# Building a Binder for a Charged, Patchy Surface on a Mycobacterial Protein

How can a small protein hold a surface that is crowded with positive charge, yet broken up by greasy patches and a few acids? That is the chemical problem at this site on the target, an aminoacyl-tRNA synthetase class I anticodon-binding domain-containing protein from Mycobacterium. The binder is a minibinder of 63 residues.

Target sequence: MNSNPARFDQKKADALNAEHIRMLDVEDFTRRLRDYLDVHGHRIELDDAAFATAAELVQTRIVVLGDAWDLLKFLSDDQYAIDPKAAAKELGPDAAPVLDAAVAALKVSDWIAAHIEEVLKAALIEGLELKPRKAFGPIRVAATGTTVSPPLFESLELLGRDRSLARLTSARDSVTK

Starting binder sequence: MDEEVEKIKYFLNFAGPSENEEEAEEKAKYYFKELLEKKGAEYLKDFFGSDELEELLELIEED

In silico complex, binder last:
Amino acid sequence: MNSNPARFDQKKADALNAEHIRMLDVEDFTRRLRDYLDVHGHRIELDDAAFATAAELVQTRIVVLGDAWDLLKFLSDDQYAIDPKAAAKELGPDAAPVLDAAVAALKVSDWIAAHIEEVLKAALIEGLELKPRKAFGPIRVAATGTTVSPPLFESLELLGRDRSLARLTSARDSVTK
Amino acid sequence: MDEEVEKIKYFLNFAGPSENEEEAEEKAKYYFKELLEKKGAEYLKDFFGSDELEELLELIEED
């Protein structure tokens, strides 16, 4: 039984580098991430406190600092775009009732991750009797543009009410056309 | 942090070009099932978003 040495070496190297990033305290990681984004000209539309929250959300999800940009660039209006493969997977006709219900629920939510979670689960899991993947997938793609994102409810909180509703509504309109 | 948490996050976030979504999903499900049995759901809340936990629980329920 022969393993693939190249694949094994890559996974081991990735694990070691990811571990190094996670060993940084949150404040040090946040500073390094901000410096990285500044050097690369990457802009995220968040104040300092919200940026620190975003950094904390991705610190355990990346191997290199550039991965953080991939996860967070949806927070930049200039960089947000819906990936066509993600749309094909999650934004089919079945997404229409999901997005309609999500928009209605979010309009009455306090804009705090816990409240966002509460209203979306009540509307989609309980109200439409959807399983989590069917409930959350369309929203994740509409809000972040991809199927891989930071935690959804915290991502919506960081994105803000107006941008979240606008993106969900825009994605909803695209399904009916 | 438990190695299983790292593996689950790796396969959910960084499955390489040499792995397709189905393969990455199956590996994440395998490690999540083991970790859930060892540690329980409350422990996992410190490492995964609520949406991710709900989706992972759905995945292992389908087995």
């Amino acid at each position: 039984m022969n393993s693939n040495p190249a694949r094994f070496d890559q996974k081991k190297a990735d694990a070691l580098n990811a571990e190094h990033i996670r060993m940084l305290d949150v404040e040090d990681f946040t500073r390094r991430l901000r410096d990285y984004l500044d050097v690369h000209g990457h802009r995220i539309e968040l104040d300092d406190a919200a940026f620190a929250t975003a950094a904390e959300l991705v610190q355990t999800r990346i191997v290199v600092l550039g991965d953080a940009w991939d996860l967070l660039k949806f927070l930049s209006d200039d960089q947000y775009a819906i990936d066509p493969k993600a749309a094909a997977k999650e934004l089919g006709p079945d997404a229409a009732p999901v997005l309609d219900a999500a928009v209605a629920a979010l309009k009455v939510s306090d804009w705090i991750a816990a409240h966002i979670e509460e209203v979306l689960k009540a509307a989609l899991i309980e109200g439409l009797e959807l399983k989590p993947r069917k409930a959350f997938g369309p929203i994740r793609v509409a809000a972040t543009g991809t199927t891989v994102s930071p935690p959804l409810f915290e991502s919506l909180e960081l994105l803000g009410r107006d941008r979240s509703l606008a993106r969900l509504t825009s994605a909803r309109d695209s399904v009916t056309k | 942090m438990d190695e299983e948490v790292e593996k689950i996050k790796y396969f959910l976030n960084f499955a390489g070009p040499s792995e397709n979504e189905e393969e990455a999903e199956e590996k994440a499900k395998y490690y999540f099932k083991e970790l859930l049995e060892k540690k329980g759901a409350e422990y996992l809340k410190d490492f995964f978003g609520s949406d991710e936990l709900e989706e992972l629980l759905e995945l292992i329920e389908e087995d």

On the target, R22, R61, K89, K121, K131, R133 and R140 supply the positive charge. I62, V63, P132, F136, V148, P151 and F153 offer hydrophobic surface, while D67, D70 and E117 are acidic. The binder faces them mainly with helices 1, 2 and 4.

No experiment has tested anything here: the structures and the outcomes are all computed predictions. In each trial, mutations are made in the parent, meaning the best design so far, and they are kept only if the model prefers the result.

## Trial 1: E21S and E25D

E21 and E25 both sit on the binder's helix 2. What happens when the starting design, as the first parent, takes E21S and E25D together?

Prediction: the variant is far less likely to bind, by the model, so the parent stays. In the parent, E21 forms a salt bridge with the target's K89, and E25 forms one with R133. The model finds no dependable placement for the variant, so its new contacts cannot be read. Serine removes a charge and aspartate keeps one on a shorter side chain, but the pair does not show which change matters.

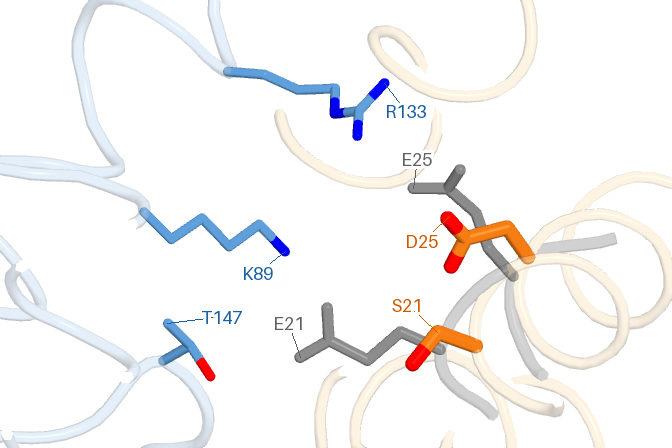
The E21S and E25D variant laid onto the parent's pose, with old side chains gray, new ones orange, and the target's K89, R133 and T147 blue. Here and below, any dashes link polar atoms that lie close in one sampled model; the text goes by what most predictions agree on, which may be fewer bonds.

## Trial 2: E6D and E52S

E6 is on helix 1 and E52 on helix 4. How does the same parent respond to E6D plus E52S?

Prediction: binding is expected to weaken greatly, and the parent is unchanged. E6 packs against the target's R22 and forms a salt bridge with it, while E52 pairs with R61. Again the variant has no reliable modelled position. One likely factor is that serine has no charge to offer R61, though E6D may contribute too.

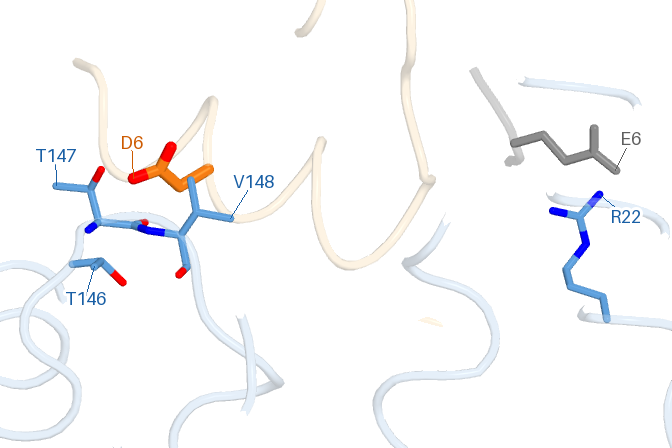
E6D in the variant laid onto the parent's pose, near the target's R22, T146, T147 and V148.

## Trial 3: K9L and A15K

Both positions are on helix 1. What if K9L removes a charge while A15K adds one?

Prediction: the pair is predicted to improve binding, and both mutations pass into the new parent. K9 hydrogen-bonds to the target's T60 and packs against it, but its positive charge lies close to that of R61. L9 packs on both T60 and R61. K15 makes only slight contact with D67, and F14 gives up its packing on R61. Relief from the like charge near R61 probably helps, although the two mutations are not tested apart.

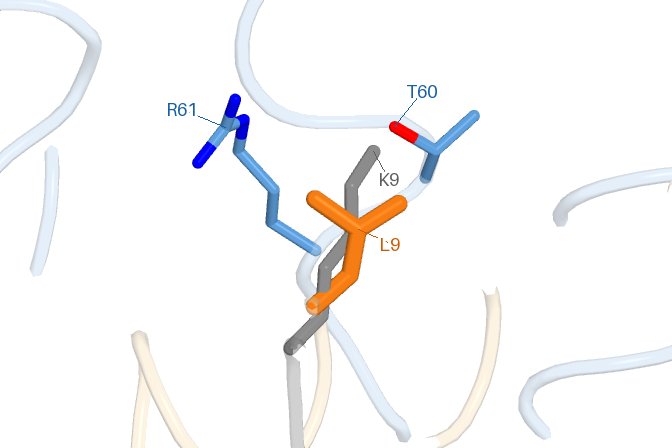
K9L beside the target's T60 and R61.

## Trial 4: K7E and P17K

Here are two more helix 1 positions. Does the parent change its behavior with K7E and P17K?

Prediction: the variant is about as likely to bind as the parent, by the model, so neither mutation is kept. Neither position has a steady target contact before or after. Elsewhere, N13 gains a hydrogen bond to R61 and E58 a salt bridge with R133. Against that, E21 loses K89, E25 loses its bridge to R133, and L59 loses its packing there. These gains and losses may roughly cancel.

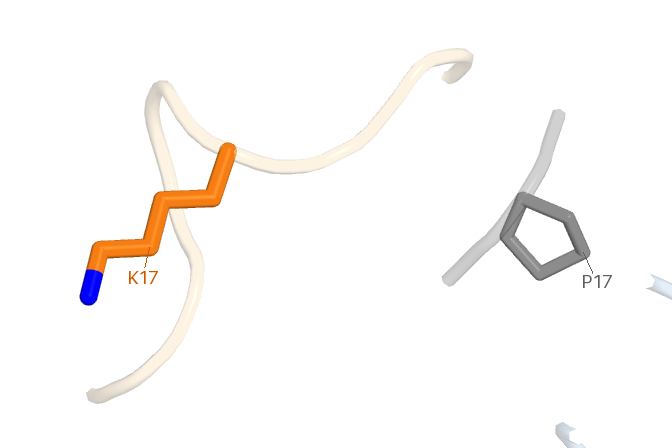
P17K with the parent laid onto the variant's pose, where no target residue is close enough to be drawn.

## Trial 5: G16N and P17K

P17K returns, now beside G16N on helix 1. What does this neighboring pair do to the parent?

Prediction: the variant is predicted to bind more tightly, and N16 and K17 join L9 and K15 in the new parent. G16 and P17 have no steady contact with the target. N16 packs on V148, K17 forms salt bridges with D67 and D70, and N13 gains a hydrogen bond to R61. A positive lysine suits two acids, which may be part of the reason. The same lysine reaches nothing in trial 4, so the residue alone does not guarantee the contact.

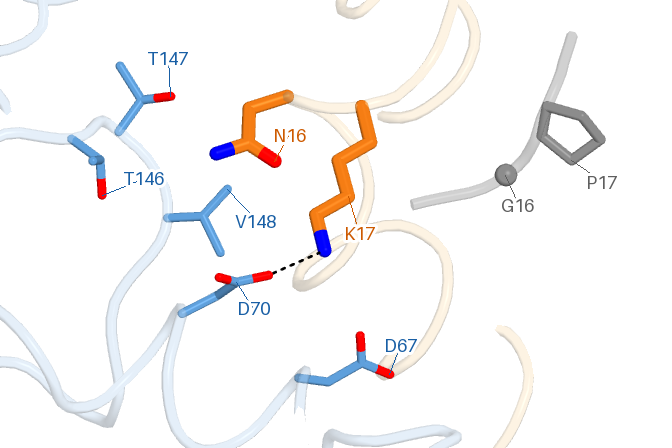
G16N and P17K with the parent laid onto the variant's pose, near the target's D67, D70, T146, T147 and V148.

## Trial 6: F14W and E25P

Can helix 1 take a larger aromatic ring through F14W while helix 2 takes E25P?

Prediction: the model expects much weaker binding, and the parent stays. F14 packs on the target's I62, V63 and D67; W14 packs on D70 and V148 instead. P25 loses the salt bridge with R133. Around them, K15 and N16 lose their packing on V148, and K17 loses D67. Tryptophan's extra bulk may be what displaces the ring, but E25P could also account for the drop.

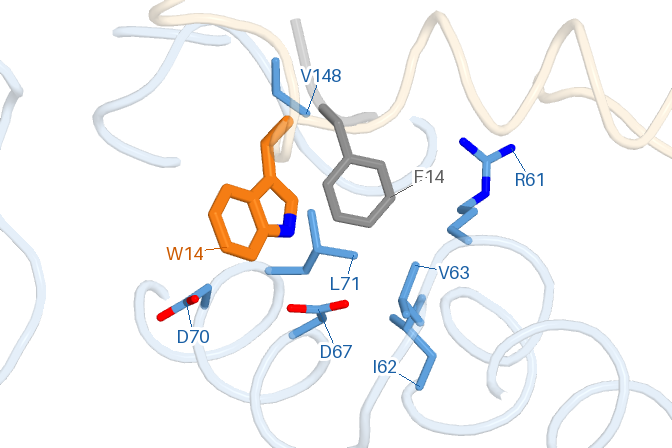
F14W near the target's R61, I62, V63, D67, D70, L71 and V148.

## Trial 7: M1Q and E6Q

M1 lies in the loop before helix 1, and E6 is on that helix. What follows from placing glutamine at both?

Prediction: the pair is predicted to impair binding, so the parent is retained. M1 packs on the target's R22, whereas Q1 has no steady contact. Q6 still packs on R22 but loses the salt bridge, and N13 loses its hydrogen bond to R61. Glutamine is neutral, so weaker pairing with R22 is a plausible cause.

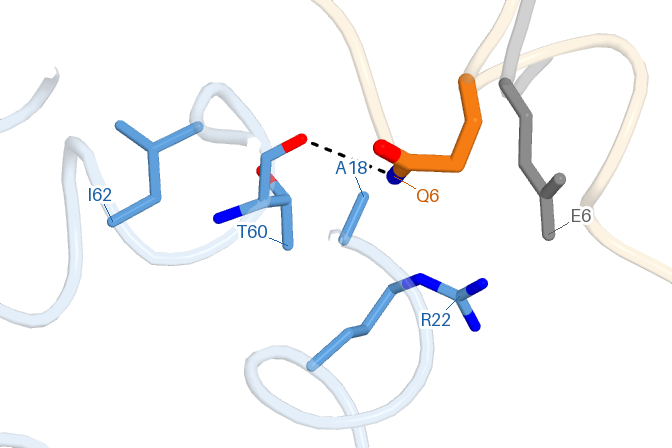
E6Q near the target's A18, R22, T60 and I62.

## Trial 8: F14K and E52Y

F14K puts a charge in place of a ring on helix 1; E52Y puts a ring in place of a charge on helix 4. How does the parent fare?

Prediction: the variant is much less likely to bind, by the model, and is not kept. K14 makes none of F14's contacts with I62, V63 and D67. Y52 packs on R61 but cannot keep the salt bridge. N13 now hydrogen-bonds to R61's backbone, E25 loses R133, and E54 loses its packing on K121. A charged lysine is probably a poor match for I62 and V63, though E52Y is not ruled out as a cause.

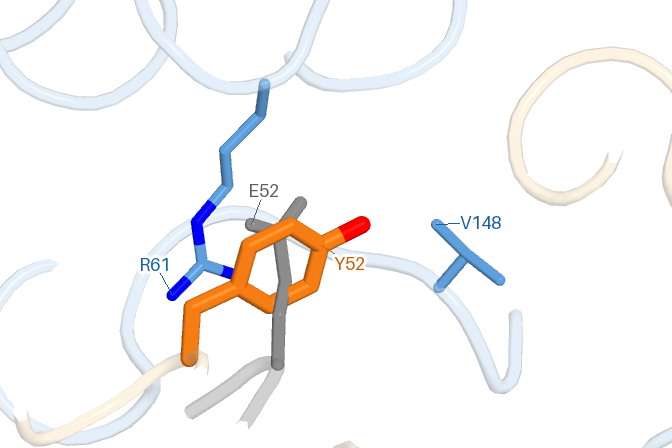
E52Y with the parent laid onto the variant's pose, near the target's R61 and V148.

## Trial 9: D51S and E55R

Both residues are on helix 4. What becomes of the parent with D51S and E55R?

Prediction: a large loss of binding is predicted, and the parent stands. D51 packs on F136, P151, L152 and F153, pairs with R140, and hydrogen-bonds to L152's backbone. E55 packs on P132, R133 and F136 and also pairs with R140. The variant cannot be placed with any assurance. Arginine would bring positive charge to an already positive area, a likely problem, but D51S changes at the same time.

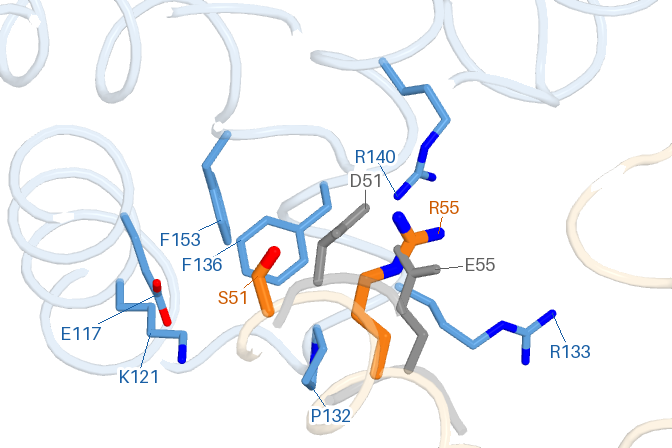
D51S and E55R in the variant laid onto the parent's pose, near the target's E117, K121, P132, R133, F136, R140 and F153.

## Trial 10: F14V and N16M

Can a smaller side chain at 14 and a larger, greasier one at 16 share the work on helix 1?

Prediction: F14V with N16M is predicted to weaken binding, so the parent remains. V14 has no steady target contact. M16 gains packing on D67 and L71 and keeps V148, yet N13 loses its hydrogen bond to R61 and K17 its bridge to D70. Valine may simply be too small to replace phenylalanine.

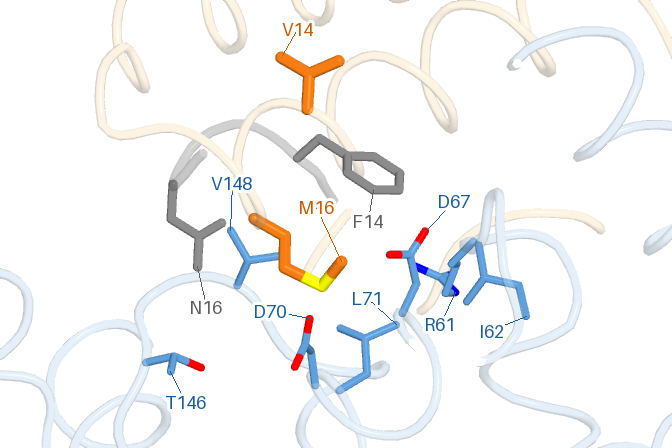
F14V and N16M near the target's R61, I62, D67, D70, L71, T146 and V148.

## Trial 11: K15W and L59N

K15 is on helix 1 and L59 near the end of helix 4. What do K15W and L59N do together?

Prediction: binding is expected to be far weaker, and the parent is kept. K15 packs on T147 and V148, while W15 packs on I62 and V63. N59 replaces L59's packing on R133 with a hydrogen bond. N13 loses its hydrogen bond to R61, and E55 its packing on F136. These shifts do not clearly explain so large a drop.

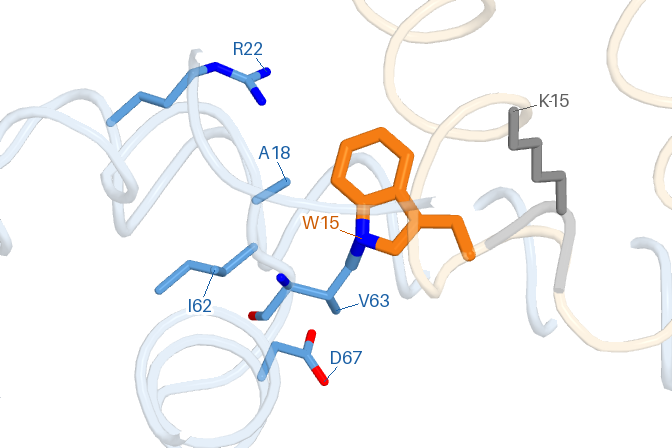
K15W with the parent laid onto the variant's pose, near the target's A18, R22, I62, V63 and D67.

## Trial 12: E21I and E54A

What if helix 2 gives up a charge through E21I, and helix 4 another through E54A?

Prediction: the model sees almost no difference in binding, and the parent is not replaced. I21 loses the salt bridge with K89. A54 loses K121 but still packs on P132. N16 gains a hydrogen bond to T147 and E58 a salt bridge with R133, while E25 loses R133 and E55 loses F136. The new contacts may offset the lost ones.

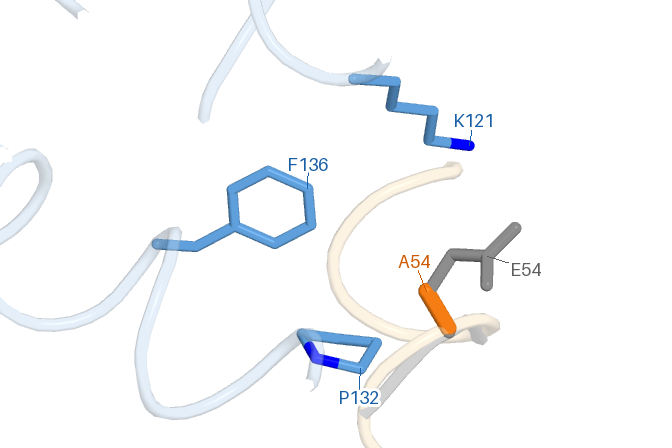
E54A near the target's K121, P132 and F136.

## Trial 13: Y10Q and K17I

Both mutations fall on helix 1. Does the parent tolerate Y10Q and K17I?

Prediction: the variant is less likely to bind, by the model, so the parent stays. Y10 only grazes V63, and Q10 has no steady contact. I17 loses the salt bridges with D67 and D70. F14 also loses its packing on I62, V63 and D67, while E58 gains a bridge to R133. Isoleucine has no charge for the two acids, a probable part of the cost.

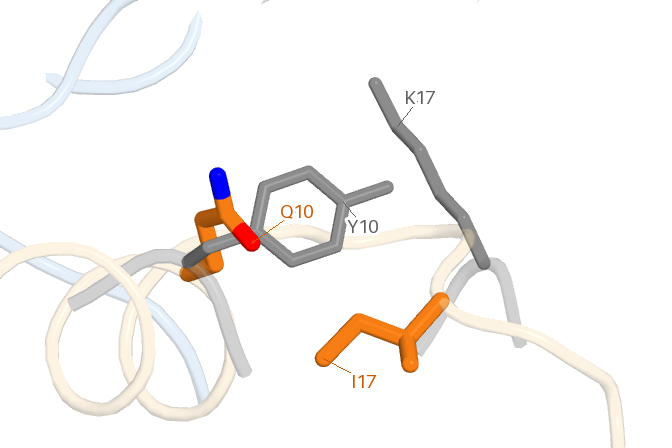
Y10Q and K17I with the parent laid onto the variant's pose, where no target residue is close enough to be drawn.

## Trial 14: D51M and E62W

Can helix 4 exchange two acids for large, uncharged side chains through D51M and E62W?

Prediction: the pair is predicted to impair binding severely, and the parent holds. D51 has the wide set of contacts described in trial 9; E62 has only light contact with K131 and R133. The variant's modelled position is too uncertain to interpret. Methionine cannot form a salt bridge with R140, which may matter, but E62W is not excluded.

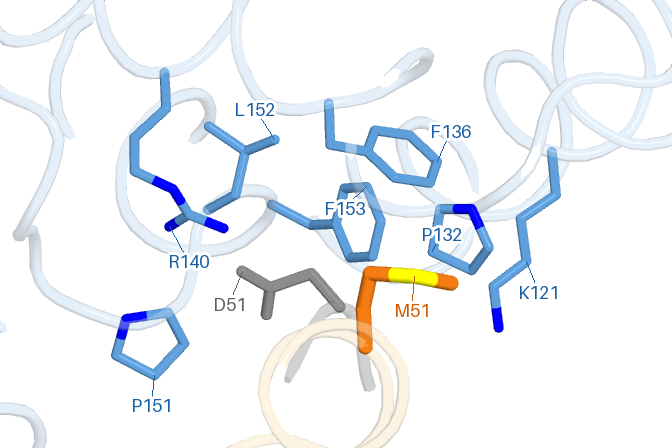
D51M near the target's K121, P132, F136, R140, P151, L152 and F153.

## Trial 15: F14Y and E55V

F14Y keeps a ring on helix 1, and E55V removes a charge from helix 4. Is that combination acceptable?

Prediction: weaker binding is predicted, and the parent is unchanged. Y14 touches V63 and D67 only lightly and loses I62. V55 still packs on P132 and R133, but loses F136 and the salt bridge with R140. N13 loses its bond to R61, and E25 its bridge to R133. Valine's lack of charge may contribute; the two mutations cannot be separated.

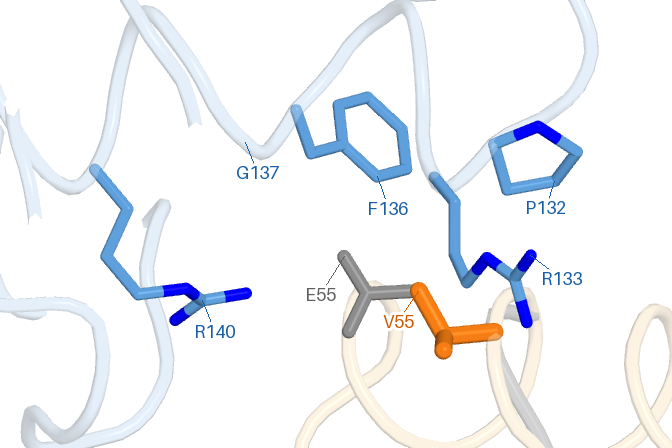
E55V near the target's P132, R133, F136, G137 and R140.

## Trial 16: E6D and L9F

On helix 1, E6D shortens an acid and L9F swaps leucine for a ring. How does the parent respond?

Prediction: the model expects binding to weaken greatly, so both are dropped. D6 keeps the salt bridge with R22 but loses the packing. F9 packs on R61 but no longer on T60. N13 stops packing on R61 and bonds to its backbone instead, and F14 loses I62. F47's backbone gains a hydrogen bond to R61, and E52 packs on P151. Aspartate's shorter side chain may explain the lost packing on R22.

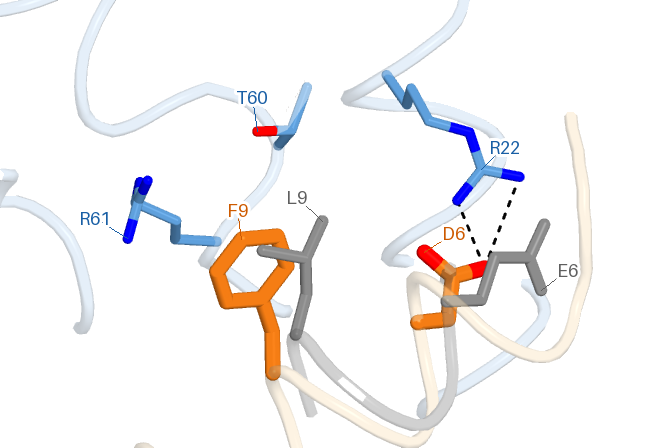
E6D and L9F near the target's R22, T60 and R61.

## Trial 17: E21D and E25D

Is negative charge enough on helix 2, or does length count as well? E21D and E25D change only the length.

Prediction: the variant is far less likely to bind, by the model, and the parent remains. Yet D21 still pairs with K89 and D25 with R133, so the contacts do not explain the fall. E25D also appears in trial 1, which makes it a suspect but not a proven cause.

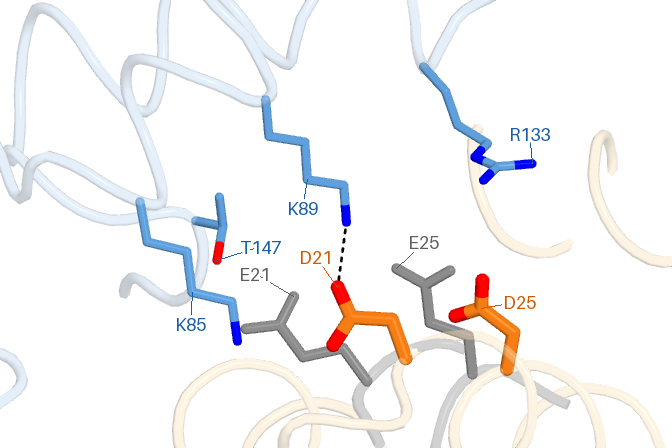
E21D and E25D near the target's K85, K89, R133 and T147.

## Trial 18: E52K and E62D

On helix 4, E52K reverses a charge and E62D shortens an acid. What is the effect on the parent?

Prediction: binding is predicted to be much weaker, and the parent is kept. K52 loses the salt bridge with R61 and lies close to R140, another positive charge. D62 gains a bridge to K131, and F47's backbone a hydrogen bond to R61. L9 and N13 lose packing on R61, and K15 on V148. Like charges at K52 and R140 probably hurt.

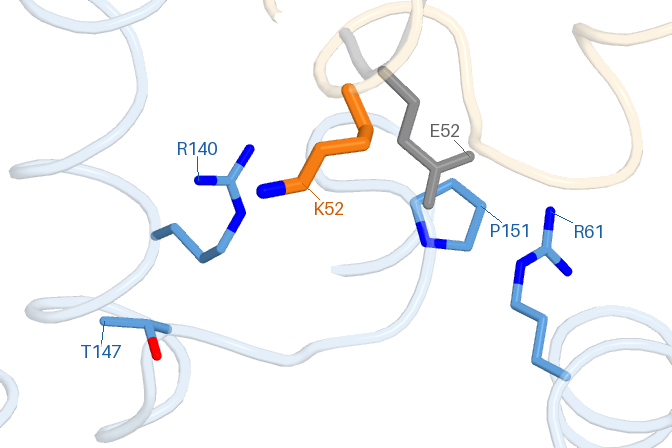
E52K near the target's R61, R140, T147 and P151.

## The best design

The best design is the one from trial 5, which carries K9L, A15K, G16N and P17K. It is predicted to bind far more tightly than the starting design.

Final binder sequence: MDEEVEKILYFLNFKNKSENEEEAEEKAKYYFKELLEKKGAEYLKDFFGSDELEELLELIEED

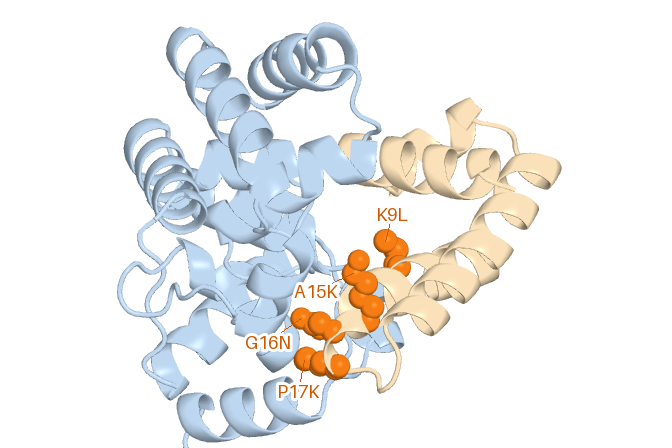
The whole final complex, with the target pale blue, the binder pale orange, and side chains that differ from the start as orange spheres.

## What this target wants from a binder

The predictions favor a binder that matches each patch of the target with its own chemistry. On helix 1, they favor phenylalanine at 14 against I62, V63 and D67: tryptophan, lysine, valine and tyrosine all fare worse, though always alongside another mutation. Leucine at 9 suits T60 and R61 in the best design. Lysine at 17 can answer D67 and D70, and asparagine at 16 can pack on V148. Glutamate at 6 looks preferable to glutamine or aspartate for meeting R22.

Helix 4 carries the acidic side of the interface. D51, E52 and E55 face R140, R61 and hydrophobic neighbors, and every replacement tried there comes with weaker predicted binding. Each was paired, so the share owed to any one position is unsettled.

Not every salt bridge seems essential. Losing those of E21 and E54 together costs almost nothing in the model. E25 is harder to judge: its bridge disappears in trials 4 and 12 without a predicted penalty, yet aspartate or proline there accompanies large losses.

What to avoid, then, is positive charge near R61, R133 or R140, a charged side chain against I62 and V63, and the assumption that a shorter acid can stand in for glutamate.